User: The target is a ribosomal subunit interface protein from candidate-phyla bacteria, and the binder is an antibody Fv.

Target: MEKNITLKEVTITPTRRERIEKKIDKLEKFFDNIISVNVLLEKDNTRYIAEIRTHLGHKTITAKKQAYNLSAAIDNVYKKIKREISEYKTRIRKK

Starting Fv: VH: QVQLVESGGGVVQPGRSLRLSCAASGFTISTYGMHWVRQAPGKGLEWVAVMSGIEGNIDYVDSVKGRFTISRDNSKNTLYLQMNRLRAEDTAVYYCARTTPNSFPSRRFRQNIEIYVWGQGTTVTVSS VL: DIQMTQSPSSLSASVGDRVTITCRASQGISNNLGWYQQKPGKAPKRLIYAASFLESGVPSRFSGSGSGTEFTLTISSVQPEDFVTYYCLQGYSGRRTFGGGTKVEIK

Where is the site?

Advisor: It spans the target's N-terminal strand and following loop, a helix carrying Arg17, Glu21 and Asp25, and strands bearing Asn38, Leu40 and Arg53. HC and LC mark the binder's heavy and light chains, each numbered sequentially; unprefixed residues are the target's. Every structure and binding effect here is computed, not measured. Each step is compared with the reference, the best design so far.

User: Is the LC S52F variant a weaker or stronger partner for the target?

Advisor: Apparently neither, as modelled. In CDR-L2, LC Ser52 hydrogen-bonds to Arg53, whereas phenylalanine rests against Arg53 and Asn38. The trade seems even, and the starting design remains the reference.

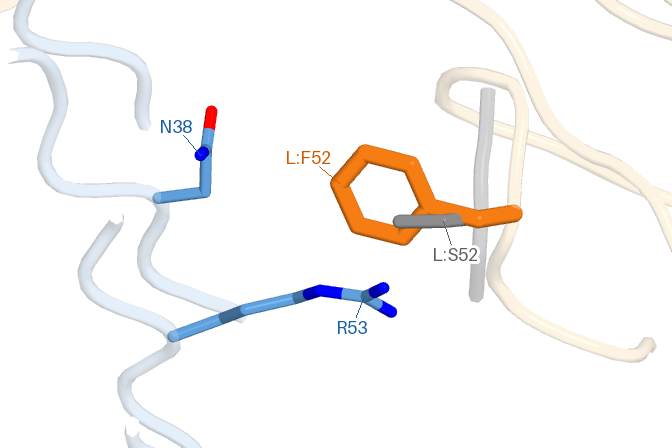
LC S52F beside Asn38 and Arg53, with the old side chain gray, the new one orange and target residues blue. The close-ups each come from a single predicted structure, whose polar contacts are dashed; some don't hold up in repeat predictions, and the text doesn't count them.

User: State whether HC R98H/Y116R with LC F53Y is favourable or unfavourable for binding.

Advisor: Unfavourable, by prediction, so it is dropped. In the reference, HC Arg98 forms a salt bridge with Glu9, HC Tyr116 meets Lys8 and Glu9, and LC Phe53 covers Asn38, Leu40, Glu51 and Arg53. The variant cannot be placed reliably. Histidine, shorter and mostly uncharged, may lose the bridge, but no mutation is isolated.

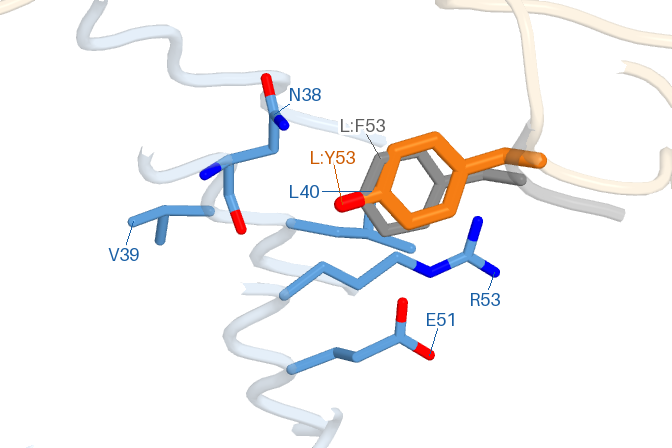
LC F53Y with Asn38, Leu40, Glu51 and Arg53.

User: What would you expect from LC Y49V/S52Q/F53T?

Advisor: Expect roughly unchanged binding; the reference stays. Framework LC Tyr49 lies against Thr6, Lys8 and Leu40, which valine only grazes. LC Gln52 still hydrogen-bonds to Arg53, while LC Thr53 keeps the Leu40 contact and hydrogen-bonds to Glu51. Polar contacts may offset the lost aromatic surface.

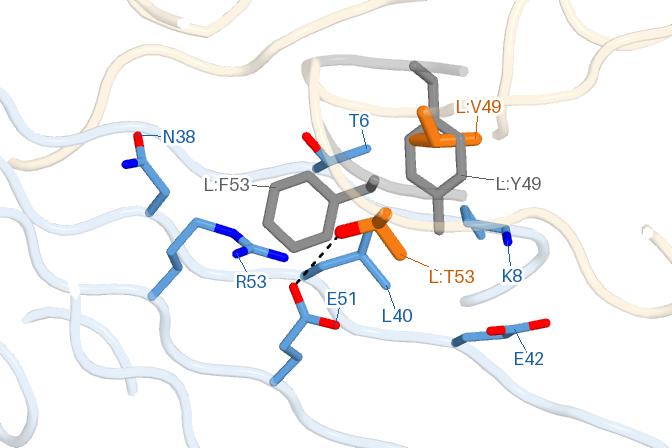
LC F53T/Y49V with Thr6, Lys8, Leu40 and Glu51.

User: Does HC T100V/S103A/F109L make a weaker or stronger partner?

Advisor: Weaker, the prediction suggests, and it is set aside. In CDR-H3, HC Thr100 brushes Leu7, HC Ser103 hydrogen-bonds to Arg17, and HC Phe109 nestles between strand and helix, touching Ile5, Ile24 and Val39 among others. The new contacts are uncertain. Losing the hydroxyls or underfilling that hydrophobic spot could each matter.

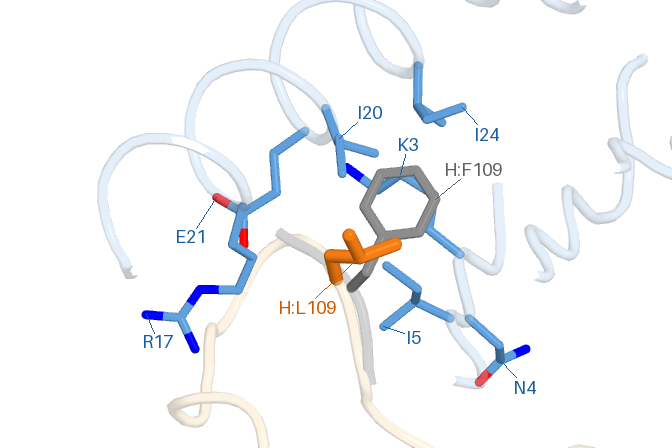
HC F109L with Ile5, Arg17, Glu21 and Ile24.

User: Is HC T99I favourable or unfavourable?

Advisor: Strongly unfavourable in the model, so the reference holds. HC Thr99 has no lasting target contact, yet the isoleucine variant finds no dependable placement. Contacts do not explain this; perhaps the larger, nonpolar side chain disturbs the base of CDR-H3.

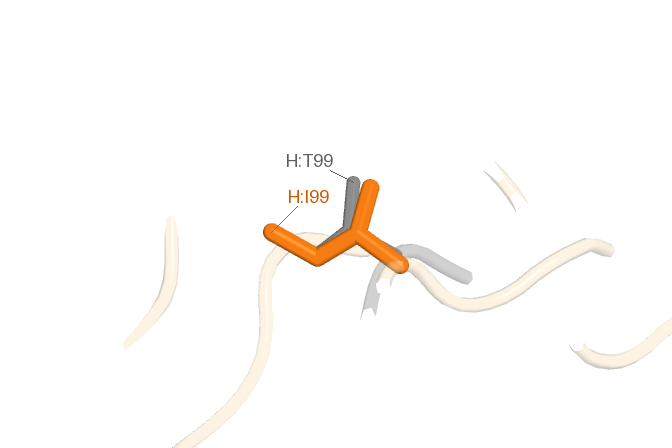
HC T99I, with no target residue close enough to draw.

User: What would you expect from HC R108Q/F109N with LC S30H?

Advisor: Expect much weaker binding; none is kept. HC Arg108 forms a salt bridge with Asp25, and LC Ser30, in CDR-L1, hydrogen-bonds to Glu2 and Asn4. The variant's arrangement is unresolved. Glutamine removes the charge, and asparagine is a small, polar substitute for the HC Phe109 ring, so several losses may combine.

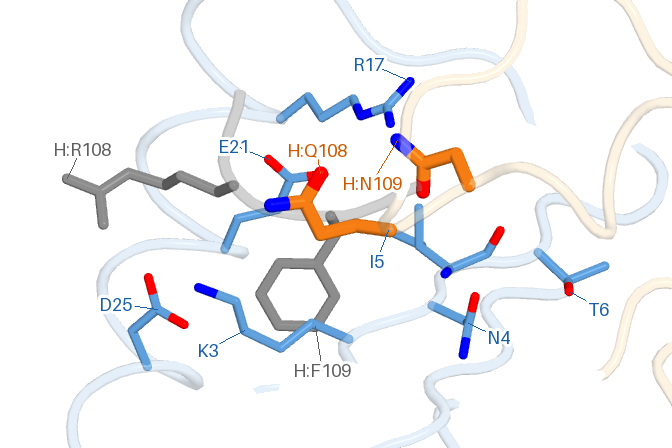
HC F109N/R108Q laid onto the earlier pose, with Ile5, Glu21 and Asp25.

User: Is HC F109W/Q111P with LC Y92N a weaker or stronger partner?

Advisor: Far weaker, it appears from the model, and it is discarded. HC Gln111 touches Ile5 and hydrogen-bonds to Arg17, while LC Tyr92 in CDR-L3 makes no regular contact. No trustworthy complex emerges. Tryptophan may crowd the space HC Phe109 fills, and proline may distort the stretch whose backbone pairs with Lys3 and Ile5.

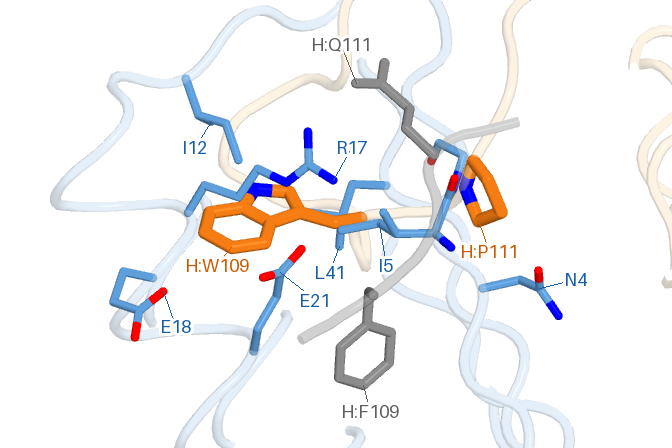
HC F109W/Q111P laid onto the earlier pose, with Asn4, Ile5, Arg17 and Glu21.

User: State whether HC R98L/R108Y/F109Y is favourable or unfavourable.

Advisor: Very unfavourable, as computed, leaving the reference unchanged. The arginines that pair with Glu9 and Asp25 both go, and HC 109 gains a hydroxyl that may not suit its hydrophobic neighbours. Without a credible placement or single mutations, these costs cannot be separated.

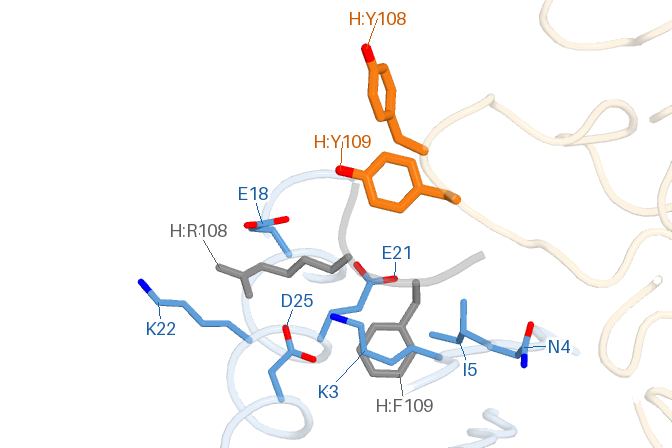
HC F109Y/R108Y laid onto the earlier pose, with Ile5, Glu21, Lys22 and Asp25.

User: What would you expect from HC F104L/R108K/Y116F?

Advisor: Much weaker binding, likely, so these are dropped too. HC Phe104 leans on Pro14, HC Arg108 reaches Asp25, and HC Tyr116 meets Lys8 and Glu9. The variant's contacts cannot be read with confidence. Each mutation is conservative, suggesting that ring shape, arginine's reach or the tyrosine hydroxyl matters.

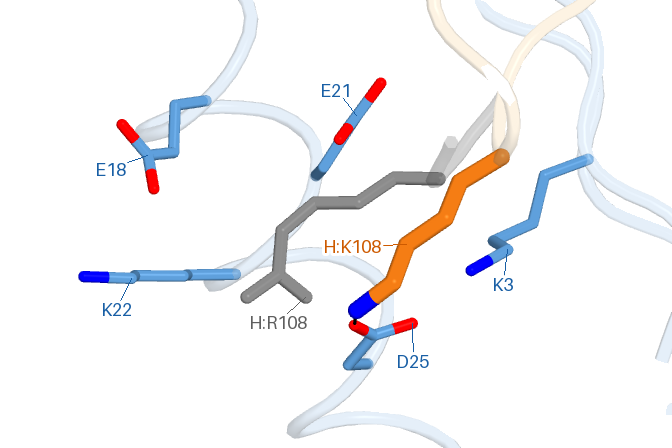
HC R108K with Glu18, Glu21, Lys22 and Asp25.

User: Does HC S103T with LC N32S/S52F make a weaker or stronger partner?

Advisor: Stronger, it appears from the prediction, and this becomes the reference. HC 103 trades its Arg17 hydrogen bond for contact with Leu7, plausibly helped by threonine's methyl group. LC Phe52 again meets Asn38 and Arg53, and LC 32 stays off the target. Contacts from HC Asn112 to Thr6 and HC Tyr116 to Glu9 lapse. S52F alone looks neutral, which points toward the other mutations or the combination.

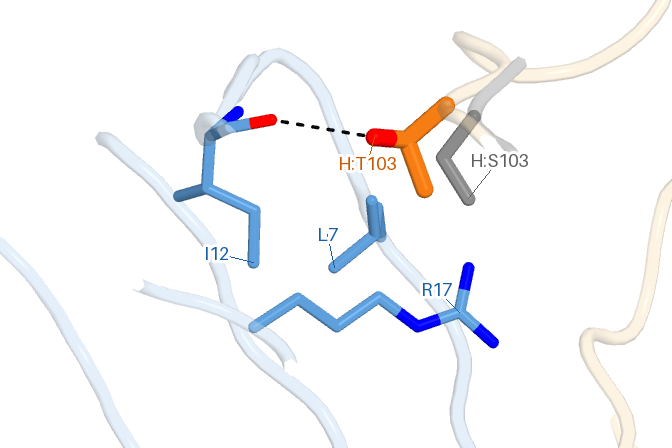
HC S103T with Leu7, Ile12 and Arg17.

User: Is HC T100D favourable or unfavourable?

Advisor: Favourable, as modelled, and it joins the reference. Threonine only skims Leu7, and aspartate skims Thr6 and Leu7. Elsewhere, HC Tyr116 regains Glu9 and LC Tyr49 picks up Lys8. The benefit may be indirect, through loop positioning or a negative charge in the vicinity of Lys8.

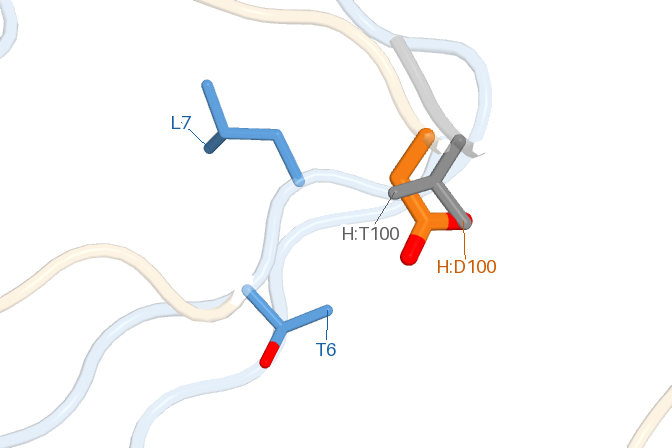
HC T100D with Thr6 and Leu7.

User: What would you expect from HC I58T/N112S with LC F52S?

Advisor: Expect far weaker binding; the reference stands. HC 58, in CDR-H2, remains off the target, HC Ser112 keeps the backbone pairing with Ile5, and LC Ser52 recovers its Arg53 hydrogen bonds. However, HC Arg108 loses its Lys3 hydrogen bond, HC Phe109 loses Val39, and HC Gln111 loses its Arg17 hydrogen bond. Since LC 52 accepts either residue in the starting design, the HC mutations are likelier causes, perhaps by unsettling CDR-H3.

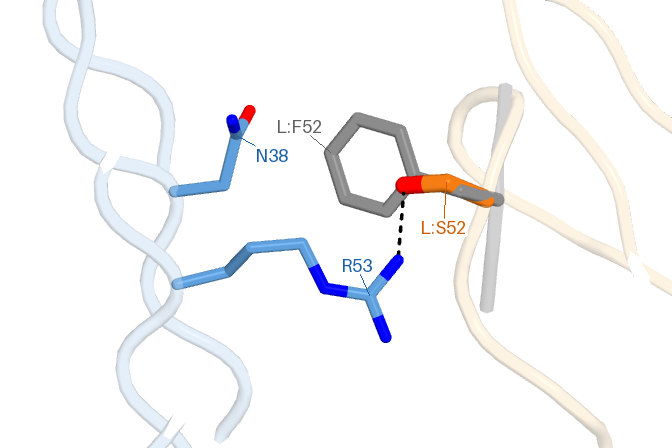
LC F52S with Asn38 and Arg53.

User: Is the HC F104Y variant a weaker or stronger partner?

Advisor: Apparently neither, by prediction, so it is not adopted. Tyrosine keeps the Pro14 contact and the backbone hydrogen bond with Arg17. Its hydroxyl finds no evident partner.

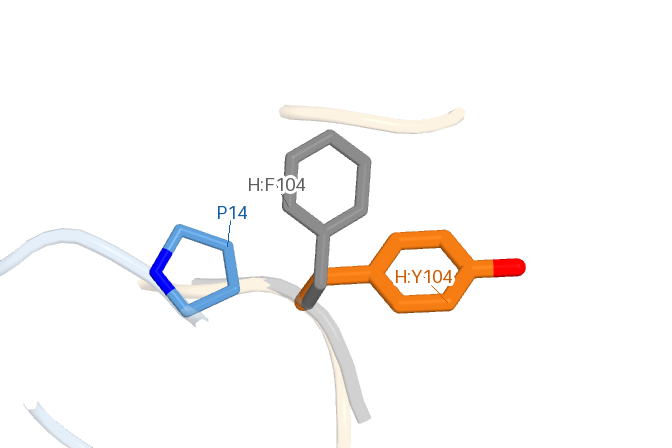
HC F104Y beside Pro14.

User: State whether HC F104Y with LC S30R/G91A is favourable or unfavourable.

Advisor: Favourable, as computed, making it the new reference. HC Tyr104 behaves as before. LC Arg30 keeps serine's Asn4 hydrogen bond, lies along Glu2 instead of hydrogen-bonding to it, and reaches the Lys3 backbone. LC 91, in CDR-L3, makes no steady contact as either residue. Meanwhile HC Thr103 gains Ile12, HC Phe109 gains Val37, and HC Gln111 gains Leu7. With F104Y neutral alone, the LC pair probably contributes, though neither is isolated.

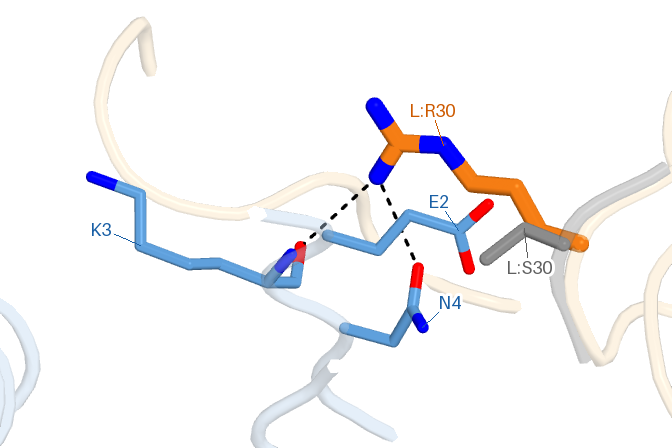
LC S30R with Glu2, Lys3 and Asn4.

User: What would you expect from HC S106D?

Advisor: Expect much weaker binding, so it is rejected. HC Ser106 hydrogen-bonds to Glu21, whereas aspartate ends up against Pro14 in a shifted complex. The HC Arg98 salt bridge to Glu9 breaks, and HC Pro101 leaves Glu9 and Val10. Repulsion between the aspartate and Glu21 is a plausible trigger.

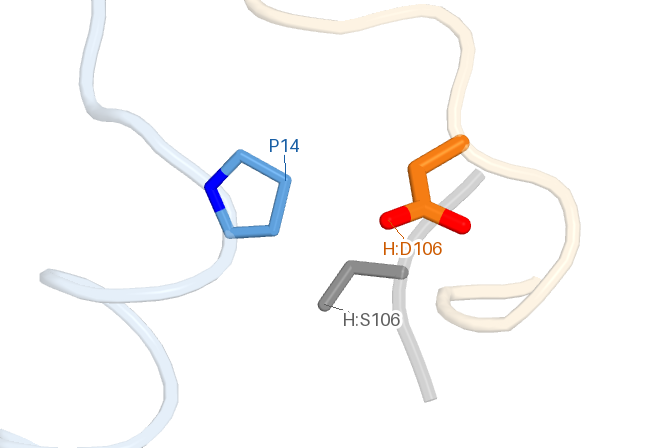
HC S106D near Pro14, with the old binder laid onto the new pose.

User: Which design comes out best?

Advisor: The one carrying HC T100D/S103T/F104Y and LC S30R/N32S/S52F/G91A. It is predicted to bind far better than the start, with a confidently modelled interface.

Final Fv: VH: QVQLVESGGGVVQPGRSLRLSCAASGFTISTYGMHWVRQAPGKGLEWVAVMSGIEGNIDYVDSVKGRFTISRDNSKNTLYLQMNRLRAEDTAVYYCARTDPNTYPSRRFRQNIEIYVWGQGTTVTVSS VL: DIQMTQSPSSLSASVGDRVTITCRASQGIRNSLGWYQQKPGKAPKRLIYAAFFLESGVPSRFSGSGSGTEFTLTISSVQPEDFVTYYCLQAYSGRRTFGGGTKVEIK

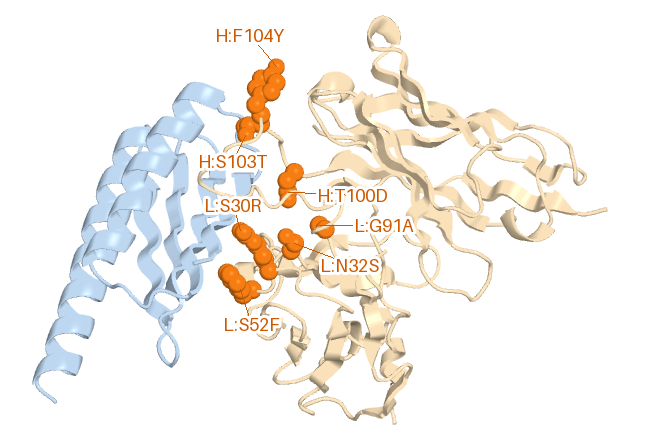
The final complex, with the target pale blue, the binder pale orange and side chains that differ from the start as orange spheres.

User: What does this target want from a binder?

Advisor: The predictions favour a CDR-H3 that pairs its backbone with Lys3 and Ile5 through HC Arg110 and Asn112, and sets HC Phe109 among Ile5, Ile24, Val37 and Val39. They favour arginines at HC 98 for Glu9 and HC 108 for Glu18 and Asp25. Every variant replacing HC Phe109 or either arginine fares worse, though always alongside other mutations.

They also favour a small, neutral hydrogen-bond donor at HC 106 facing Glu21, an aromatic ring at HC 104 against Pro14, and aspartate at HC 100. In the best design, HC Thr103 and Gln111 both hydrogen-bond to Arg17, and LC Arg30 reaches the start of the N-terminal strand. LC 49, 52 and 53 look more forgiving.

The clearest things to avoid, on these predictions, are a negative charge at HC 106 and isoleucine at HC 99, a position that matters without steadily touching the target.